The binder covered a largely helical surface of L-threonine aldolase from Pseudomonadota, along with neighbouring loops. The interfaces were generated by a model and then scored, so every structure and outcome here was computed, not measured.

Target sequence: MIDFRSDNSCPPSPELLDALAPVLRHGHSPYATDEITQRVERRFCEIFDRDLRFFPLFSGTAANALALTQLAPRFAEVICHRDSHINLDECGAVEFQSGTRLLPVGGTGGRITPDTLPPLHDSRDPHRMRPAVLSLSQCTELGTAYRTADIRVLTDPARAAGLGVHMDGTRFANALATTGSTPADLSWRAGVDILCLGATKSGATGAEAVLIFNPDQATGFDRLMKRAGHLASRLWFLSAQIDAWLENDLWLRLAAHSNAMASQLAGLMRAAGHTPLYPVEANMLFFAASAGQSEALSQAGFAHYLIARSDGQTAIRLVTSHATTGADIERLAAVLPGILGHDDKALQTAAAI

Starting design, an 86-residue minibinder: MKTESQKFSDAALELWGKFGPLLKTESPAEVFEKLYDYLIEKGFPPADAIFIVPFVKYKVKRKGLYTEEAEETVERIVEKLEELMR

Predicted starting complex, target first:
């Protein structure tokens, strides 16, 4: 079984494994007071070209929920893409933790665009909540990326209207690897106040980061972490993974390989007459497919997800990782075009042979 | 012992080590032209090359040396690599 379900189902990178063993031999100061956490914060300040605050967390769901709790005032609406993880896949964690209402909007390819933004002004109507936060996903849940200009065209009017800006950066490393931009240019220079950075998707195992780009806006975040169960005694364990992940730009090199594997698959599929549904700008591909075609792909030994689309159709989603090989891509490309070229009856007959 | 990710990663670092020092004496645009010529000459898969170029771009930007002329050169290189992948 070759696994294309998610970039969180692969093993951690060998570099991270090798870095953790020496750390585990020693005791460390608890509750993020250790030297490793302090060194990671200094590394982030250098990488992002500014003074900032770093907080290690156990999950992307917690990172988004606590970041939005920190950022949002009372009575807040959070503008997000309707396909965003916070809207669909966090069991309402943002709403529950922060008391906000999500305000989902559209946008082609998973990106919010200026024409899909709702009115940004507070109506001052006591029957209504107010727009208070713009939340962007980078890369998007459809595997597309925002460039700095794509972000600023949204964040400039949002910030002018007094909104805060959150970024779900679960695949931020993949966006950097595609664009060659800097972390600063794709985040705070583009108007982002809080970045949730996903190490788990690109080489770590269960480590996430919240970066607050104005240190004054970080007051009380440690108390939010404690109330949510994320201010744990052994947070140095998460910080050690992130420390190794950042060393010598490993995080970007791992993401670049993951993107290269997705790009290779896209090329092979296009050569066979099958265009992905969305631009392949990261490590994710989507192909229109039926449940029968998805089942045939599973029977052929390739784990994946079948995703429901808003038009009532379905798509096979394929995610590459740092662990994906060129041989995995070649094996998939040898099988998938034939599966997508047959209807469900033909697939049942071929499987019986 | 080395995974394919590690081999890709080593190649990206070696290429930065080879071409980064040229920034002392050559324009960033010239360095990217030489990087492209080398990737083609050595037979790097276009699928790998198209992500090595942005990695080097990132490193040049981190040094504060990336220019508008270099951006134009990188855009042309990426277009050429995309054509080789078709």
């Amino acid at each position: 079984m070759i696994d294309f379900r998610s970039d969180n189902s692969c093993p951690p990178s060998p570099e991270l494994l090798d870095a953790l063993a020496p750390v585990l031999r020693h005791g460390h100061s608890p509750y993020a007071t250790d030297e490793i956490t302090q060194r990671v914060e200094r590394r982030f300040c250098e990488i992002f070209d500014r003074d900032l605050r770093f907080f290690p967390l156990f999950s992307g769901t917690a990172a988004n929920a606590l970041a939005l709790t920190q950022l949002a005032p009372r009575f807040a609406e959070v503008i997000c893409h309707r396909d965003s993880h916070i809207n669909l896949d966090e069991c309402g964690a943002v709403e529950f933790q922060s008391g906000t209402r999500l305000l989902p909007v559209g946008g082609t390819g998973g990106r919010i665009t200026p024409d899909t933004l709702p009115p940004l002004h507070d109506s001052r109507d006591p029957h209504r909540m107010r727009p208070a936060v713009l939340s962007l996903s980078q890369c998007t849940e459809l595997g597309t990326a925002y460039r700095t200009a794509d972000i600023r065209v949204l964040t400039d009017p949002a910030r002018a209207a007094g909104l805060g800006v959150h970024m779900d950066g679960t695949r931020f490393a993949n966006a950097l690897a595609t664009t060659g931009s800097t972390p600063a240019d794709l985040s705070w220079r583009a108007g982002v106040d809080i970045l949730c950075l996903g190490a788990t998707k690109s080489g770590a195992t269960g480590a996430e980061a919240v970066l607050i780009f104005n240190p004054d806006q970080a007051t009380g975040f440690d108390r939010l972490m404690k109330r949510a169960g994320h201010l744990a005694s052994r947070l140095w364990f998460l910080s050690a993974q992130i420390d190794a992940w950042l060393e010598n730009d490993l995080w970007l090199r791992l993401a670049a390989h993951s993107n290269a594997m997705a790009s290779q698959l896209a090329g092979l599929m296009r050569a066979a007459g099958h265009t992905p549904l969305y631009p392949v700008e990261a490590n994710m591909l989507f192909f229109a497919a039926s449940a029968g075609q998805s089942e045939a792909l599973s029977q052929a030994g390739f784990a994946h997800y079948l995703i429901a689309r808003s038009d009532g159709q379905t798509a096979i989603r394929l995610v590459t990782s740092h662990a994906t090989t060129g041989a995995d891509i070649e094996r998939l490309a040898a099988v998938l075009p034939g599966i997508l070229g047959h209807d469900d009856k033909a697939l049942q007959t071929a499987a019986a042979i | 012992m080395k995974t394919e990710s590690q081999k890709f990663s080593d190649a990206a670092l070696e290429l930065w080590g080879k071409f980064g020092p040229l920034l002392k004496t050559e324009s960033p645009a010239e360095v990217f032209e030489k990087l492209y010529d080398y990737l083609i000459e050595k037979g790097f898969p276009p699928a790998d090359a198209i992500f090595i170029v942005p990695f080097v771009k990132y490193k040049v930007k981190r040094k504060g040396l990336y220019t508008e002329e270099a951006e134009e050169t990188v855009e042309r290189i990426v277009e050429k690599l995309e054509e080789l992948m078709r």

The binder's first helix lay against the target's Pro14, Arg253, His257 and Thr325. Its third helix reached across target residues Thr178 to Asp185 and Asp249 to Gln264. Each trial altered the best design so far, the incumbent, and was compared with it. Swapped residues always belong to the binder, and their contact partners to the target.

## Trial 1: position 62

Isoleucine in place of Arg62 ranked worse. In the third helix, arginine had grazed the target's Glu46, Ile47, Thr182 and Asp249, whereas isoleucine rested only on Thr182. Positive charge probably suited this acidic neighbourhood even without a salt bridge.

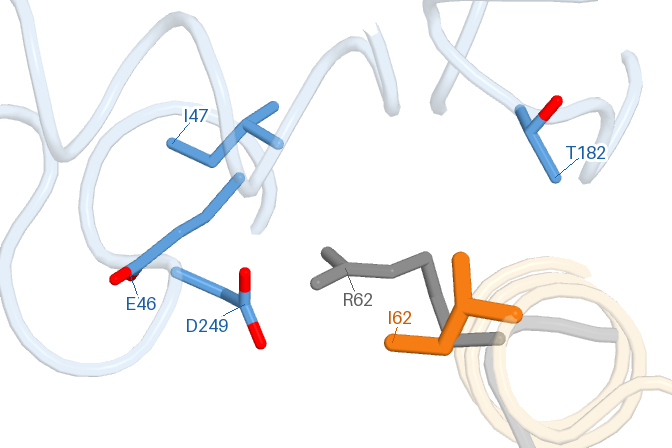
Isoleucine in place of Arg62 near Glu46, Ile47, Thr182 and Asp249, with the old side chain gray, the new one orange and target residues blue. Throughout, dashed lines are the polar contacts of just the one model drawn; the text follows the consensus of the predictions, so the two can differ.

## Trial 2: positions 3 and 62

Serine in place of Thr3, with glutamate in place of Arg62, was predicted to be strongly deleterious. Loop position 3 lost a faint touch on Pro14. Glu62 put negative charge beside the target's Asp249, and the binder's Tyr58 stopped packing on that aspartate. Repulsion was a plausible cause, though untested alone.

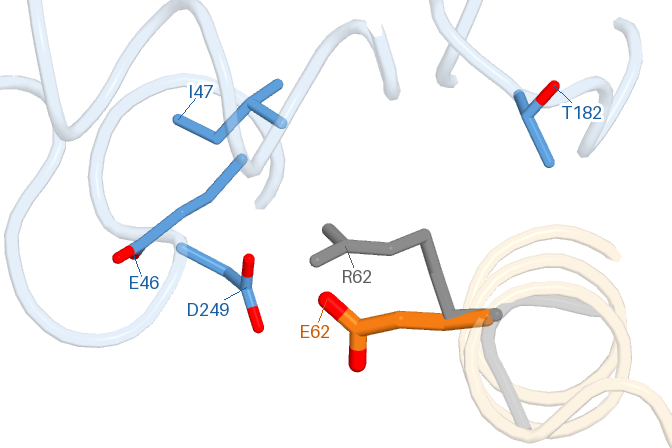
Glutamate in place of Arg62, with target Glu46, Ile47, Thr182 and Asp249.

## Trial 3: positions 5 and 51

Asparagine in place of Ser5 and tyrosine in place of Phe51 were together predicted to be neutral. Asn5, in the first helix, kept His257, reached Leu254 and His322, and hydrogen-bonded to the latter's backbone. Tyr51, in the third, stayed on Thr178, Asn259 and Ala260 but traded Ser263 for Ala177. The added contacts did not displace the incumbent.

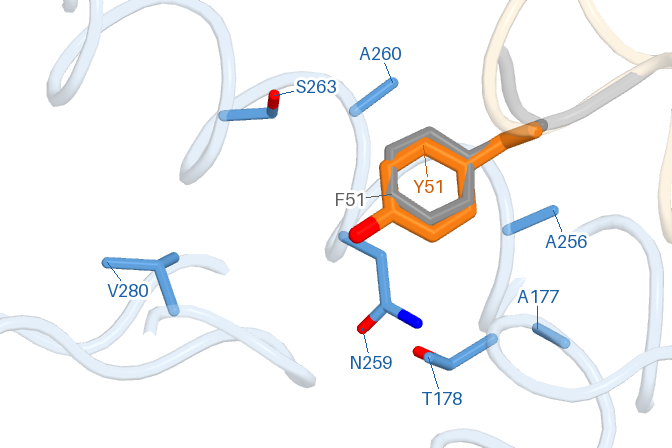
Tyrosine in place of Phe51, with target Ala177, Thr178, Asn259, Ala260 and Ser263.

## Trial 4: positions 9 and 59

Lysine in place of Ser9, with alanine in place of Lys59, ranked far worse. Ser9 had hydrogen-bonded to the target's Arg253, and Lys59 had formed a salt bridge with Asp249. The variant could not be placed reliably. A bulky positive residue facing arginine, the missing bridge, or both may have been responsible.

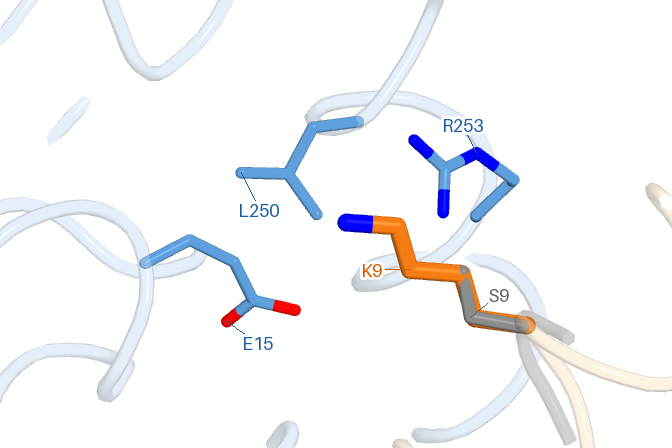
Lysine in place of Ser9, laid onto the earlier pose, near target Glu15, Leu250 and Arg253.

## Trial 5: positions 61 and 85

Arginine in place of Lys61, with lysine in place of Met85, was inferior by the score. Arg61 preserved the packing on Thr182 and the salt bridge with Asp185. In the fourth helix, Lys85 hydrogen-bonded to Ser263, which methionine had only brushed. These contacts did not explain the decline.

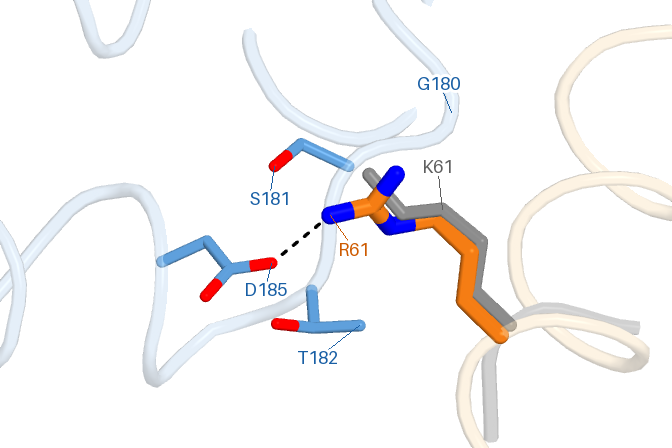
Arginine in place of Lys61, with target Thr182 and Asp185.

## Trial 6: positions 51 and 59

Valine in place of Phe51 and tyrosine in place of Lys59 were together predicted to diminish binding. The shorter valine touched Ala256, Asn259 and Ala260 but missed Thr178 and Ser263. Tyr59 reduced the Asp249 salt bridge to a hydrogen bond. The binder's Tyr58 also lost its bond to Asp249 and its packing on Pro183, which new first-helix contacts apparently did not offset.

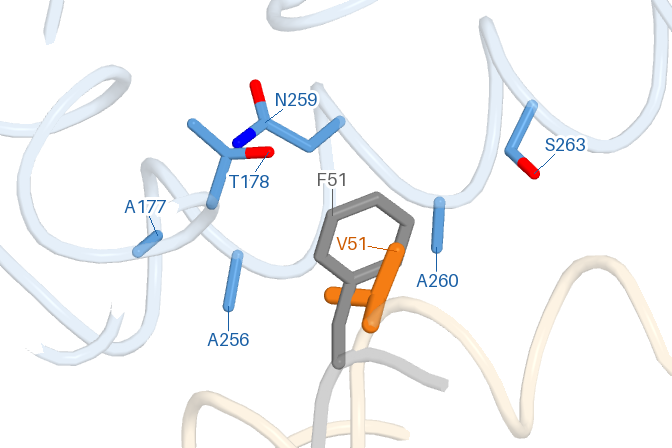
Valine in place of Phe51, with target Thr178, Ala256, Asn259 and Ala260.

## Trial 7: positions 4 and 55

Aspartate in place of Glu4, with tyrosine in place of Phe55, ranked better and became the incumbent. Asp4, at the start of the first helix, still packed on Thr325 and hydrogen-bonded to the Gly326 backbone. Tyr55 gave up packing on Asp249 but stayed against Arg253 and added a hydrogen bond to it. Either swap could have supplied the gain.

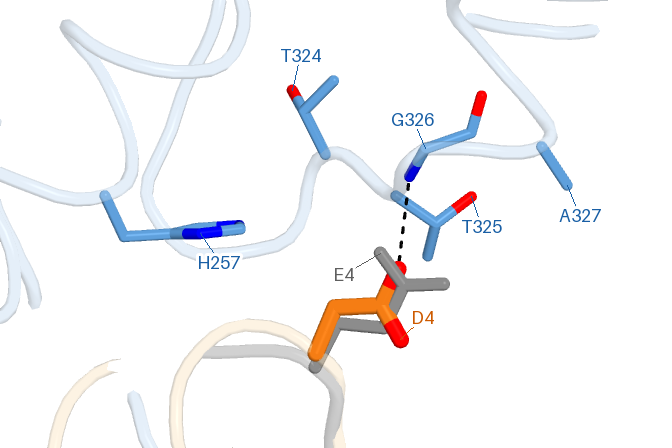
Aspartate in place of Glu4, with target Thr325 and Gly326.

## Trial 8: positions 4 and 9

For alanine in place of Asp4 and glycine in place of Ser9, the predicted effect was negative. Ala4 kept Thr325 but lost the bond to Gly326. Gly9 scarcely reached Arg253, the binder's Tyr55 let go of that arginine, and Tyr58 lost its Asp249 bond. The lost hydrogen bonds probably outweighed new contacts from Ser5 and Gln6.

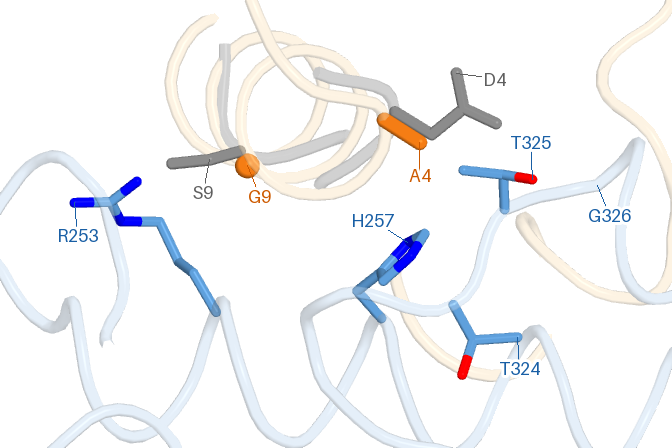
Alanine in place of Asp4 and glycine in place of Ser9, with target Arg253, Thr325 and Gly326.

## Trial 9: positions 4 and 59

Serine in place of Asp4, with asparagine in place of Lys59, was far inferior by the score. Ser4 lost the Gly326 bond, and uncharged Asn59 hardly met Asp249. The binder's Arg62 took over the salt bridge, but Tyr55 lost its bond to Arg253 and Phe51 slipped off Ala256. The replacement bridge seemed insufficient to make up these losses.

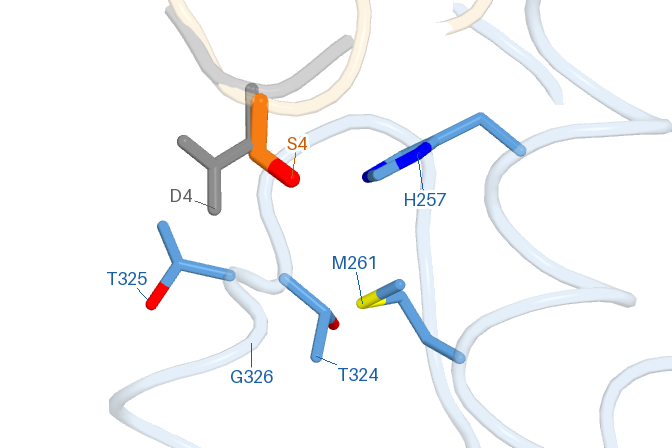
Serine in place of Asp4, with target Thr325 and Gly326.

## Trial 10: position 51

Methionine in place of Phe51 was predicted to boost binding, and joined the swaps at 4 and 55 in the incumbent. It kept Ala256, Asn259 and Ala260 while releasing Thr178 and Ser263, and the binder's Arg62 gained a hydrogen bond to the Ile47 backbone. A flexible side chain may have let the helix settle more comfortably, despite touching less.

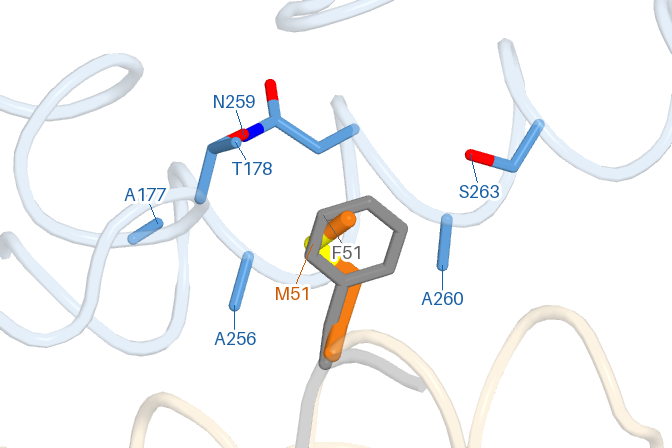
Methionine in place of Phe51, with target Ala256, Asn259 and Ala260.

## Trial 11: positions 51 and 62

Tyrosine in place of Met51, with lysine in place of Arg62, ranked about level. Tyr51 extended to Ala177 and Thr178 and hydrogen-bonded to Ser263. Lys62 retained arginine's bonds to the Glu46 and Ile47 backbones, shifted its packing from Ile47 to Thr182, and formed a salt bridge with Asp49. The richer contacts brought no net gain, so the incumbent stayed.

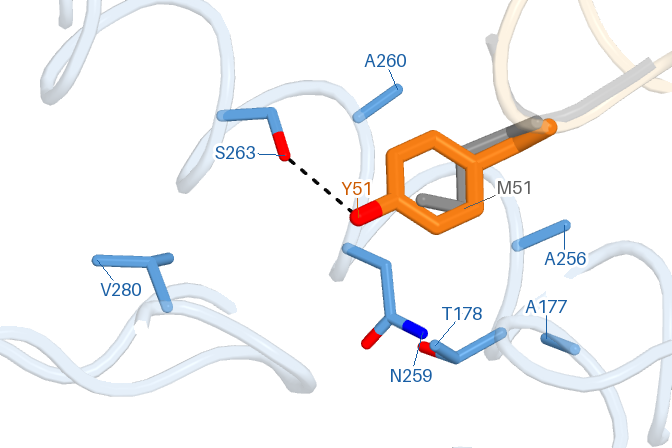
Tyrosine in place of Met51, with target Ala177, Thr178, Ala256 and Ser263.

## Trial 12: positions 55 and 62

Phenylalanine in place of Tyr55, with lysine in place of Arg62, was predicted to be neutral. Phe55 still packed on Arg253 but could not hydrogen-bond to it, while Lys62 again paired with Asp49. Either the hydroxyl mattered little or the new bridge compensated. Neither swap was kept.

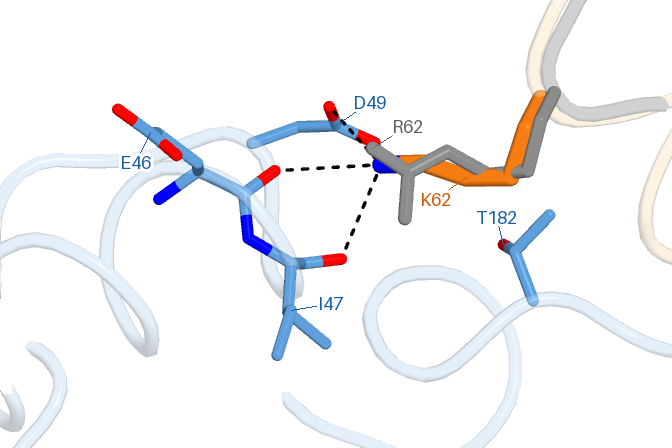
Lysine in place of Arg62, with target Glu46, Ile47, Asp49 and Thr182.

## Trial 13: position 58

Lysine in place of Tyr58 was predicted to diminish binding sharply. Tyrosine had nestled among Gly180, Thr182, Pro183, Asp249 and Leu252, hydrogen-bonding to Asp249 and, backbone to backbone, to Gly180. No dependable binding arrangement emerged with lysine, whose slim, charged side chain presumably could not replace the ring.

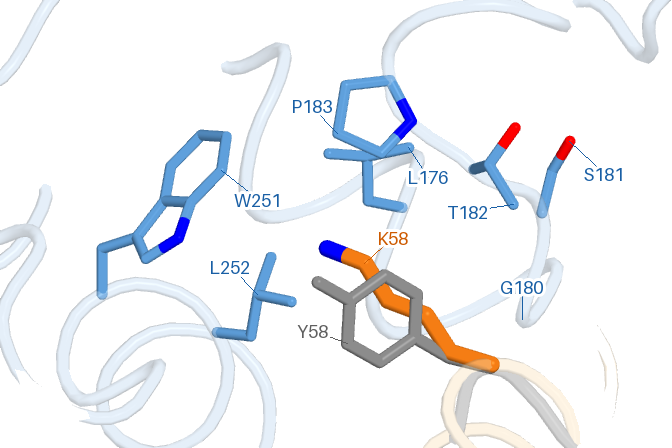
Lysine in place of Tyr58, laid onto the earlier pose, among target Gly180, Thr182, Pro183 and Leu252.

## Trial 14: position 54

Serine in place of Pro54 left the ranking essentially unchanged and was not kept. Proline's packing on Thr178 gave way to hydrogen bonds with the Ala177 and Gly180 backbones. The binder's Tyr55 switched its hydrogen bond from Arg253 to Asp249. Gains and losses may have balanced.

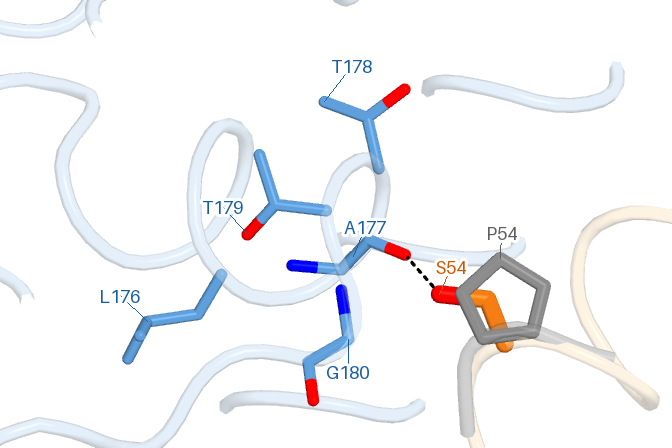
Serine in place of Pro54, with target Ala177, Thr178 and Gly180.

## Trial 15: position 55

Aspartate in place of Tyr55 ranked much worse. The tyrosine had lain against Arg253, and without it the binder's placement was uncertain. An acid might seem a natural partner for arginine, but this one removed the ring's packing surface and probably faced repulsion from nearby Asp249.

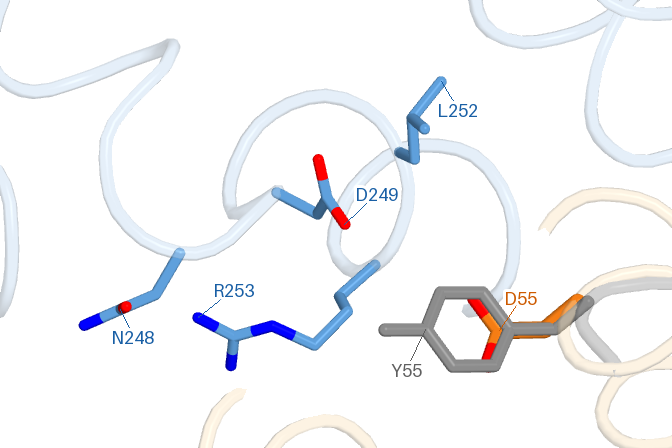
Aspartate in place of Tyr55, laid near target Asp249, Leu252 and Arg253.

## Trial 16: positions 10 and 51

For glutamate in place of Asp10 and glutamine in place of Met51, the predicted effect was negligible, and the incumbent stood. Neither acid at position 10 made lasting target contact. Gln51 covered Ala256, Asn259 and Ala260 as methionine had, adding a hydrogen bond to Asn259. The site appeared to tolerate a polar side chain of similar shape.

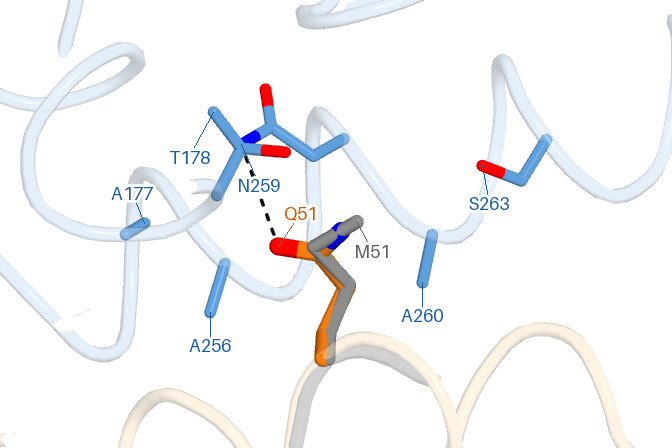
Glutamine in place of Met51, with target Ala256, Asn259 and Ala260.

## The design and its target

The best design came from trial 10 and carried Asp4, Met51 and Tyr55. It ranked far better than the start, with a confidently predicted interface.

Final sequence: MKTDSQKFSDAALELWGKFGPLLKTESPAEVFEKLYDYLIEKGFPPADAIMIVPYVKYKVKRKGLYTEEAEETVERIVEKLEELMR

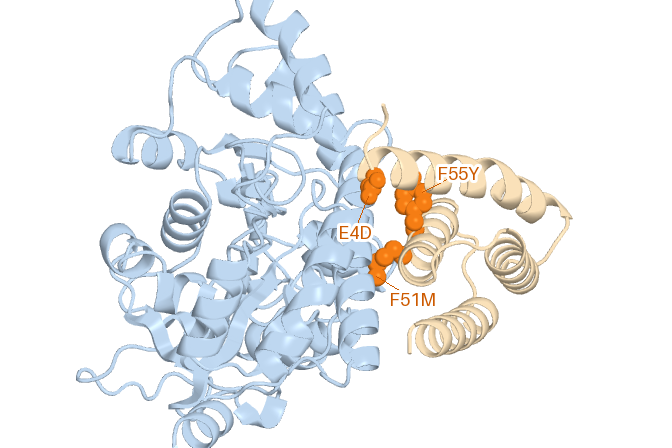
The final complex, with the target pale blue, the binder pale orange and side chains that differ from the start as orange spheres.

The predictions favored a third helix anchored by rings: tyrosine at binder position 58 between the target's Pro183 and Leu252, and tyrosine or possibly phenylalanine at 55 against Arg253. At 51 they preferred flexible methionine to phenylalanine over Ala256, Asn259 and Ala260, while glutamine and tyrosine held level in paired swaps. Positive charge suited the acidic patch, with Lys59 facing Asp249, Lys61 facing Asp185, and arginine or lysine at 62.

In the first helix, the favored designs had an acid at position 4 bonding to the target's Gly326 backbone and serine at 9 bonding to Arg253, although the evidence for these and for Lys59 came from paired swaps. The predictions argued against replacing either ring with a charged residue, placing acids near Asp249, or removing the charge at 59 or 62. Extra contacts alone did not reliably improve predicted binding.